The target is a DUF4265 domain-containing protein from unclassified Massilia.

Target sequence: MINDKSADSKSAGMVKVFFDLEQVDGFPPVSVESLWAEKNDNGLFKIANIPFYVMGIALGDEISARLELNGELKFDSLVNSHGHSTIRMVFFELDSRDELIRKIEALGCAWEGSHEPSLIAIDVPPSADLSQILSFLSEGFSQDLFDYQEGAIRE

Starting minibinder sequence: MRKTFKSERGRLLIAEEINGDPDRWRVTLYRLDDPDDDDPDNGRPLIEFEATREEMLTFAYIAILKVIRVER

The two are predicted to dock like this:
Amino acid sequence: MINDKSADSKSAGMVKVFFDLEQVDGFPPVSVESLWAEKNDNGLFKIANIPFYVMGIALGDEISARLELNGELKFDSLVNSHGHSTIRMVFFELDSRDELIRKIEALGCAWEGSHEPSLIAIDVPPSADLSQILSFLSEGFSQDLFDYQEGAIRE
Amino acid sequence: MRKTFKSERGRLLIAEEINGDPDRWRVTLYRLDDPDDDDPDNGRPLIEFEATREEMLTFAYIAILKVIRVER
Repeated sequence: MINDKSADSKSAGMVKVFFDLEQVDGFPPVSVESLWAEKNDNGLFKIANIPFYVMGIALGDEISARLELNGELKFDSLVNSHGHSTIRMVFFELDSRDELIRKIEALGCAWEGSHEPSLIAIDVPPSADLSQILSFLSEGFSQDLFDYQEGAIRE
Repeated sequence: MRKTFKSERGRLLIAEEINGDPDRWRVTLYRLDDPDDDDPDNGRPLIEFEATREEMLTFAYIAILKVIRVER
């Protein structure tokens, strides 16, 4: 996943935080994901992009991190959540992708793409109706339009 | 090289290296007529695309191997 490339274009003035990923039987296919974060006055880091692999972390979360000997900030713990959910999607039909994304946006969500157009991550802010989002996702899955992974769900 | 991933829900993903390049894969996702089958000829293709190895494995992770969904 090429999270770093899209995050780099958005992240002037931010820092990267590195998340170790537990791989089971080789999955997820990467062992580390970096996310952009803003350092707060209280020394915590507010997550500034949508995770593609990390479980239990969403945009806007405040986390603690530890500076490692190699100069990288490594995730330590989630400290405060602010009600965002994270969902990853893979499309089974690219002709309907843009229409489905427009519906996701109309439901109040943001999204980030990857180099692979069939793969996106979405952010469900606390202002959006999560039940309505999950119903939309369940319906699309049943119609073979896509599948999805619940990265973090904040009800 | 060829990788095959099969779900219990009748989805079959076949990924094949293109021209021996370990970072170029043709990925095809099928819906099988019978969920217990493993022959793509007994199903229909849903999507086919070219991807890097990481992208192919990420697609397989979400589409076939499935991370837990909280039931509602």

All structures and outcomes here are computed rather than measured, so real binding may differ.

The first design makes the swap I47V in the binder, and predicted affinity decreases sharply. Ile47, on the binder's fourth strand, rests against the target's Phe92 and Leu94. Valine is one carbon shorter and may not reach as well, but the model cannot place this design confidently, so its contacts are unknown.

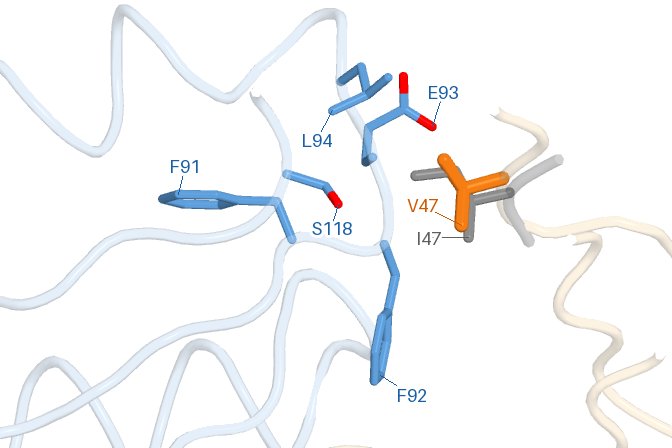
I47V, with the old side chain in gray, the new one in orange, and target residues including Phe92 and Leu94 in blue. These views use one predicted model apiece and draw its polar contacts as dashes; some don't hold up in repeat predictions, and the text doesn't count them.

With T58S, the design ranks lower than the start. Thr58, in the binder's helix, hydrogen-bonds to the target's Tyr53 and packs against both Tyr53 and Leu119. Serine keeps the hydroxyl but lacks the methyl group, suggesting that nonpolar contact matters here, although no reliable pose is available to check this.

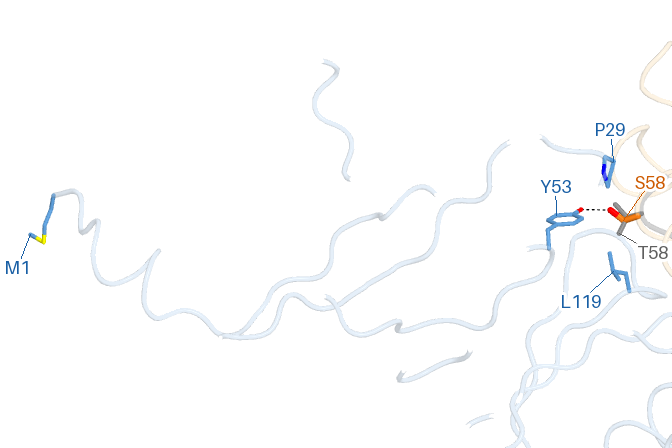
T58S with target residues Pro29, Tyr53 and Leu119.

Pairing Y61F with I62V also ranks worse than the start. In the binder's helix, Tyr61 lies against the target's Phe27 and Pro28, while Ile62 meets Val90, Tyr148 and Gln149. One swap removes a hydroxyl and the other a carbon. The resulting placement is uncertain, and neither swap can be blamed individually.

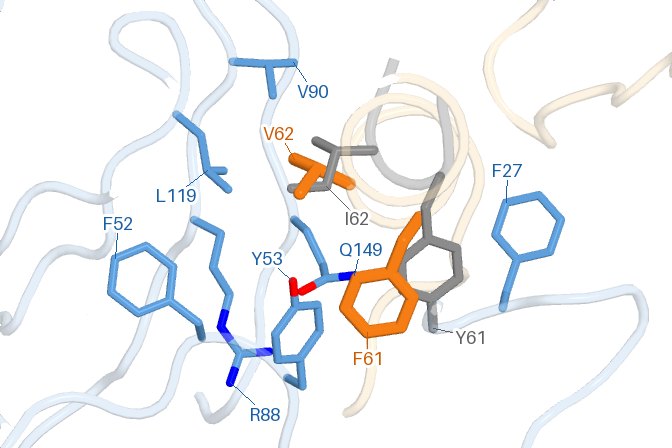
Y61F and I62V among target residues including Phe27, Tyr53, Val90 and Gln149.

T58E sends computed binding far down. It replaces the compact threonine beside the target's Tyr53 and Leu119 with a long, charged side chain, and no dependable pose emerges. Taken with the serine result, this suggests that the site suits a small residue offering both a hydroxyl and some nonpolar surface.

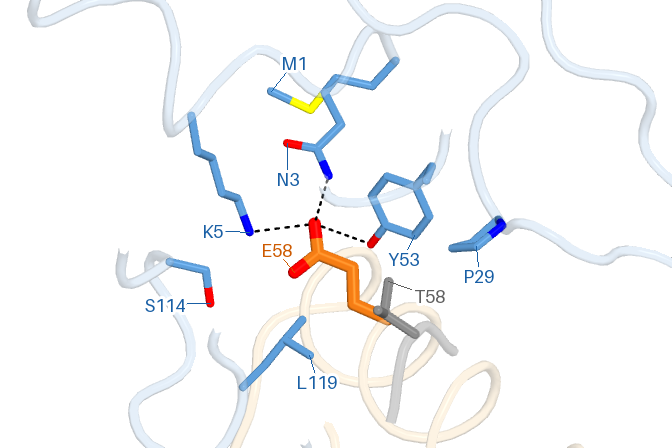
T58E near target residues Pro29, Tyr53 and Leu119.

With R44K, predicted affinity increases. Arg44, on the binder's fourth strand, forms a salt bridge with the target's Asp144, whereas lysine keeps the charge but makes no lasting target contact. Elsewhere, the binder's Tyr61 gains a hydrogen bond to the target's Gln149. The old salt bridge appears dispensable, though the local contacts do not explain the gain. R44K is carried forward in the best design so far.

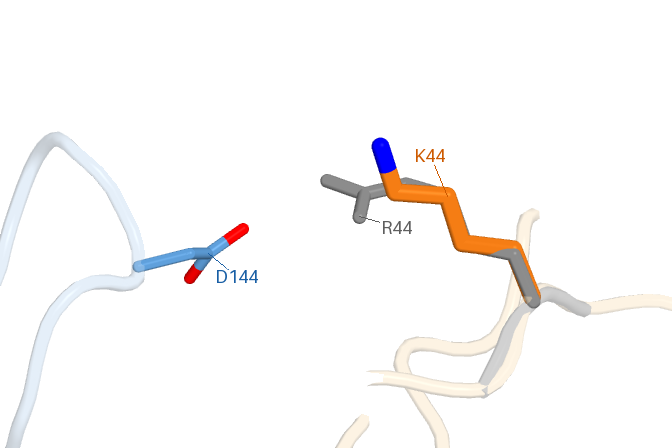
R44K and the target's Asp144.

The next design combines Y61F and V67F, and it ranks far below the best design so far. Phenylalanine lacks the hydroxyl that the binder's Tyr61 can offer the target's Gln149. Val67, on the binder's fifth strand, has no persistent target contact, so a bulky ring there might disturb the binder itself. With the pose unresolved, either swap or both could be responsible.

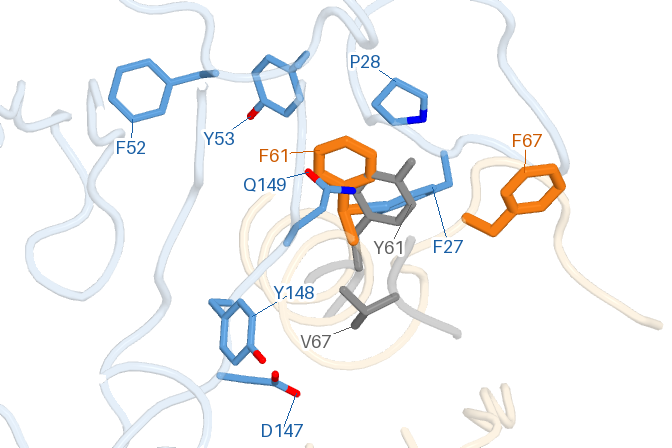
Y61F and V67F, with target residues including Phe27, Pro28 and Gln149.

For E55Q, predicted affinity decreases steeply. The binder's helical Glu55 sits against the target's Glu116, placing two negative charges close together. Neutral glutamine might be expected to relieve that repulsion, yet the model no longer finds a convincing pose. The old contacts do not account for this result.

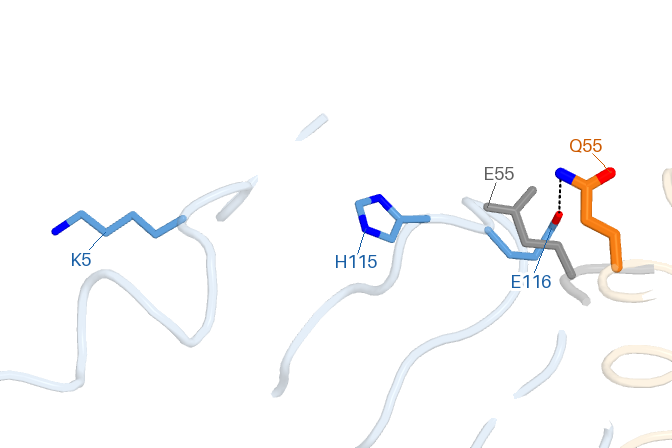
E55Q near the target's Lys5, His115 and Glu116.

I47V, now made on the design carrying R44K, again ranks much worse. As before, shortening the binder side chain that touches the target's Phe92 and Leu94 leaves the binding arrangement uncertain. The same result in both backgrounds supports the inference that isoleucine's reach is useful.

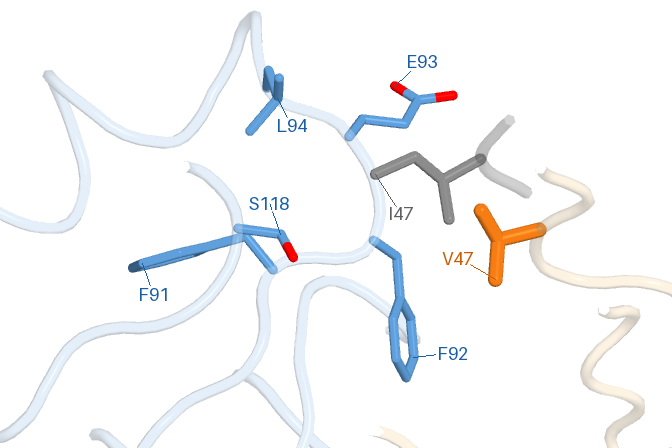
I47V beside target residues Phe92, Glu93 and Leu94.

Computed binding goes down heavily with Y61I. The binder's Tyr61 supplies a flat ring against the target's Phe27 and Pro28 and a hydrogen bond to Gln149. Branched isoleucine has neither ring nor hydroxyl, so nonpolar character alone seems insufficient. The prediction is too uncertain to show its contacts.

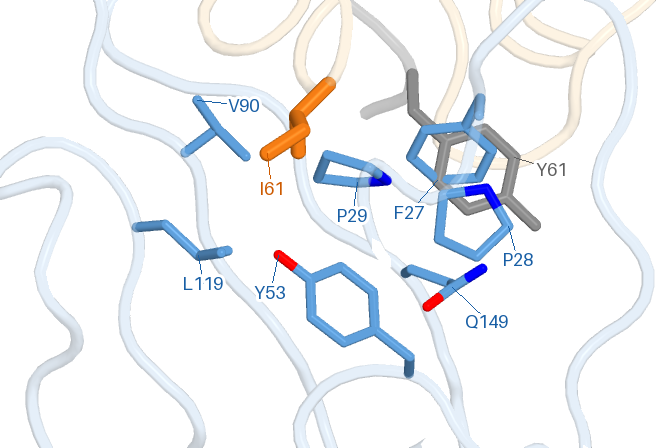
Y61I among target residues including Phe27, Pro28, Tyr53 and Gln149.

Together, L29I and A63L rank far lower. Binder positions 29, on the third strand, and 63, in the helix, both touch the target's Phe92 before and after the swaps, and Leu63 also reaches Asp147. The binder shifts, however, and gains some contacts while losing those from Ile47 to the target's Leu94, Phe49 to Glu116, and Arg11 to Asp147. Crowding around Phe92 is a plausible cause, but the two swaps are not tested separately.

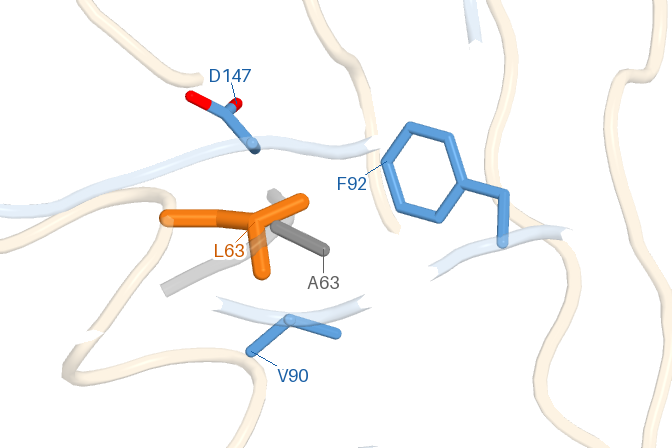
A63L with the target's Val90, Phe92 and Asp147.

E55N produces a large decrease in predicted affinity. Asparagine removes the binder's negative charge beside the target's Glu116 and shortens the side chain, and the design cannot be positioned reliably. Both neutral amides thus fare poorly. Glutamate may serve a purpose that the contact with Glu116 does not reveal.

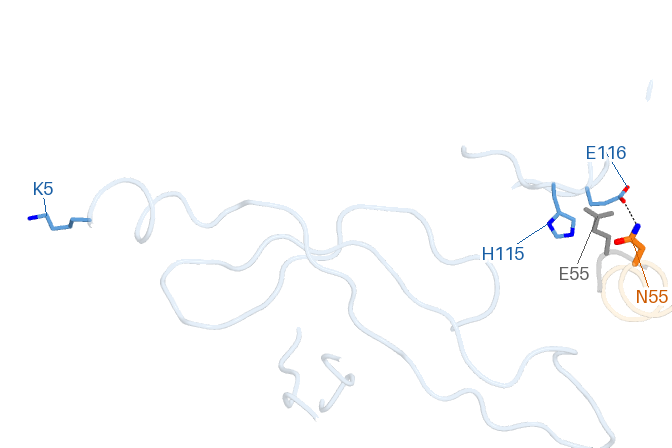
E55N alongside target residues Lys5, His115 and Glu116.

With I64E, computed binding goes up substantially. Position 64 lies in a binder loop just after the helix, and neither isoleucine nor glutamate holds a contact with the target. Nearby, the binder's Ile62 leaves the target's Gln149 and picks up Arg88 and Met89. The benefit is probably indirect, perhaps through a change in how the end of the helix settles. The best design so far now carries R44K and I64E.

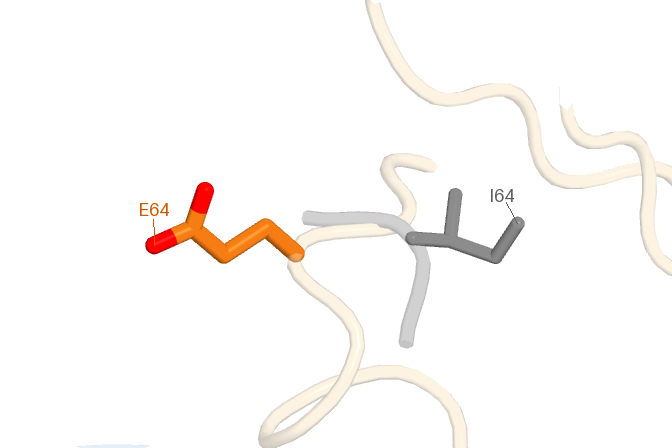
I64E, with no target residue close enough to be drawn.

A design with R11K and L29Y ranks much lower than that one. Arg11, on the binder's second strand, lies against the target's Phe92 and Phe141 and forms salt bridges with Asp144 and Asp147. Lysine keeps only the Asp144 bridge, while the binder's Arg9 takes up Asp147. Tyr29 touches Phe92 as leucine did, but the binder's Tyr61 loses its hydrogen bond to the target's Gln149. The larger ring may fit poorly, though its effect cannot be separated from that of lysine.

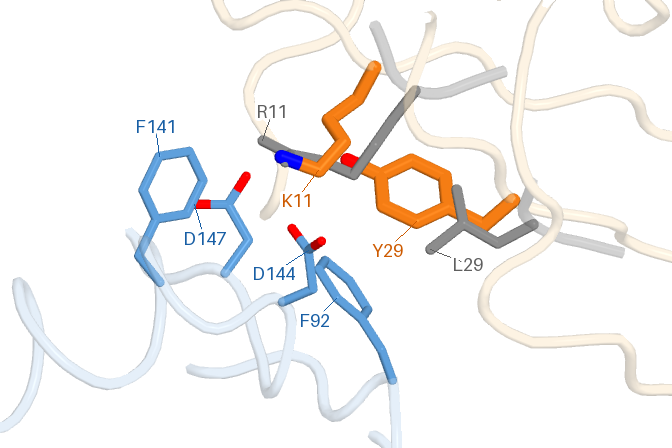
R11K and L29Y with target residues Phe92, Phe141, Asp144 and Asp147.

When Y61F is made alone, predicted affinity decreases greatly. The new binder ring still meets the target's Phe27, Pro28 and Gln149, adds Tyr53, and has a backbone hydrogen bond with Gln149. Farther away, the binder loses contact with the target's Val30, Leu94 and Glu116, despite new polar contacts from its own Arg9 and Arg11. Since only a hydroxyl is removed, that group may help seat the binder, which would fit every replacement of Tyr61.

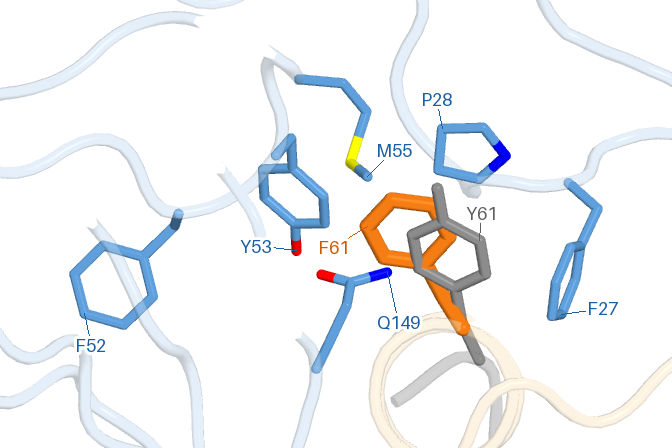
Y61F surrounded by target residues including Phe27, Pro28, Tyr53 and Gln149.

Combining R31N with I47W ranks far worse. On the binder's third strand, Asn31 replaces arginine's salt bridge to the target's Asp144 with a hydrogen bond. Trp47 keeps the contacts with the target's Phe92 and Leu94 and adds Glu93, but the binder's Ala63 comes away from Phe92 and its Glu55 loses a hydrogen bond to the target's His115. The lost charge, the added bulk or both could be at fault.

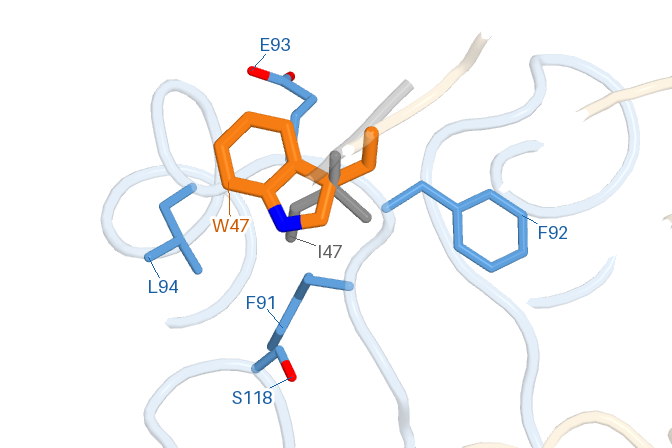
I47W next to the target's Phe92, Glu93 and Leu94.

L57G brings computed binding down markedly. Leu57, in the binder's helix, covers the target's Phe27 and Pro29, which glycine only grazes. The binder also loses contact with the target's Leu94 and Glu116. Removing the side chain probably leaves a nonpolar patch uncovered, and glycine's flexibility may loosen the helix as well.

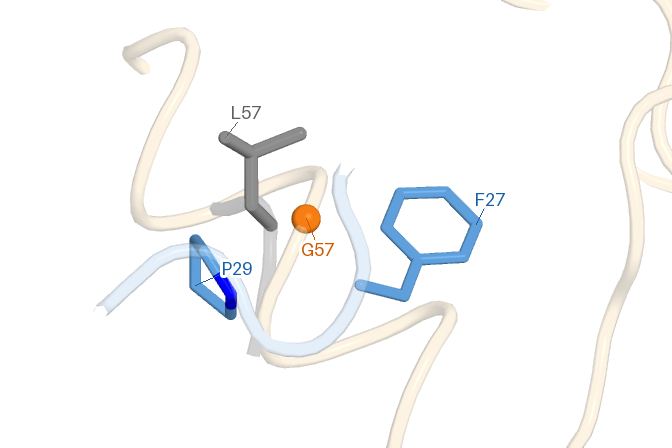
L57G opposite the target's Phe27 and Pro29.

With R11K and E54L together, the design ranks higher than the best design so far. The binder's Lys11 keeps the target's Phe92 and Asp144 but gives up Phe141 and Asp147, and Arg9 again bridges to Asp147. In the helix, Glu54 touches the target's Val30 and hydrogen-bonds to Tyr53, whereas Leu54 trades that bond for packing against both Pro29 and Val30. The binder's Glu55 and Phe59 also reach the target's Leu119. Leucine plausibly suits this nonpolar patch, but neither swap is isolated, and both are carried forward.

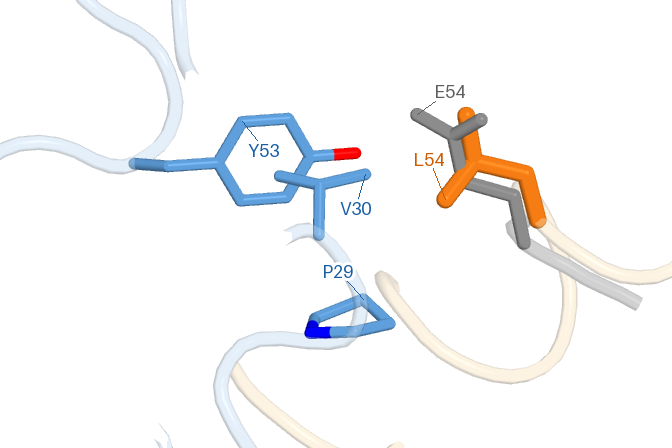
E54L with target residues Pro29, Val30 and Tyr53.

This design, carrying R11K, R44K, E54L and I64E, is the best overall. It ranks far above the start, and its interface is predicted with confidence.

Final sequence: MRKTFKSERGKLLIAEEINGDPDRWRVTLYRLDDPDDDDPDNGKPLIEFEATRLEMLTFAYIAELKVIRVER

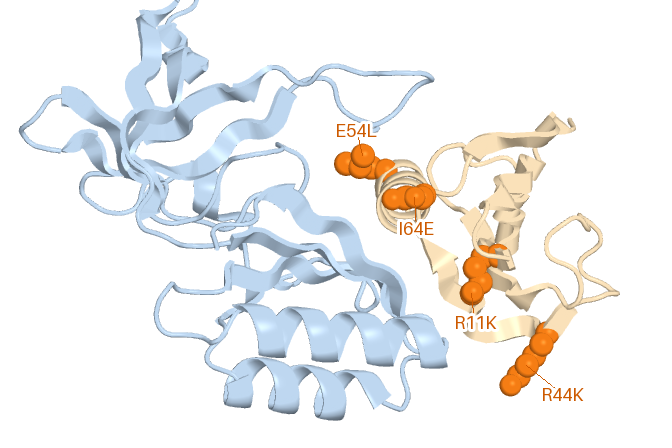
The whole final complex, with the target in pale blue, the binder in pale orange, and side chains that differ from the start as orange spheres.

The predictions favor a binder whose helix covers the target's nonpolar surface with closely fitted side chains. The target loop containing Phe27, Pro28, Pro29 and Val30 is met by leucines at binder positions 54 and 57 and a tyrosine at 61, which also hydrogen-bonds to Gln149. Threonine at 58 suits the target's Tyr53 and Leu119, and the binder's Phe59 and Ile62 cover the area around the target's Val90. From the binder's strands, Leu29, Leu46 and Ile47 gather around the target's Phe92, with Ile47 reaching Leu94. The target's acidic Asp144 is paired with Lys11 and Arg31, and Asp147 with Arg9.

The predictions also favor lysine at binder position 44 and glutamate at 64, though neither holds a target contact, and retaining Glu55 despite the like charge on the target's Glu116. They argue against trimming Ile47, Leu57 or Thr58, placing glutamate at 58, or removing the hydroxyl of Tyr61. Extra bulk around the target's Phe92 also looks unfavorable, though that evidence comes only from paired swaps.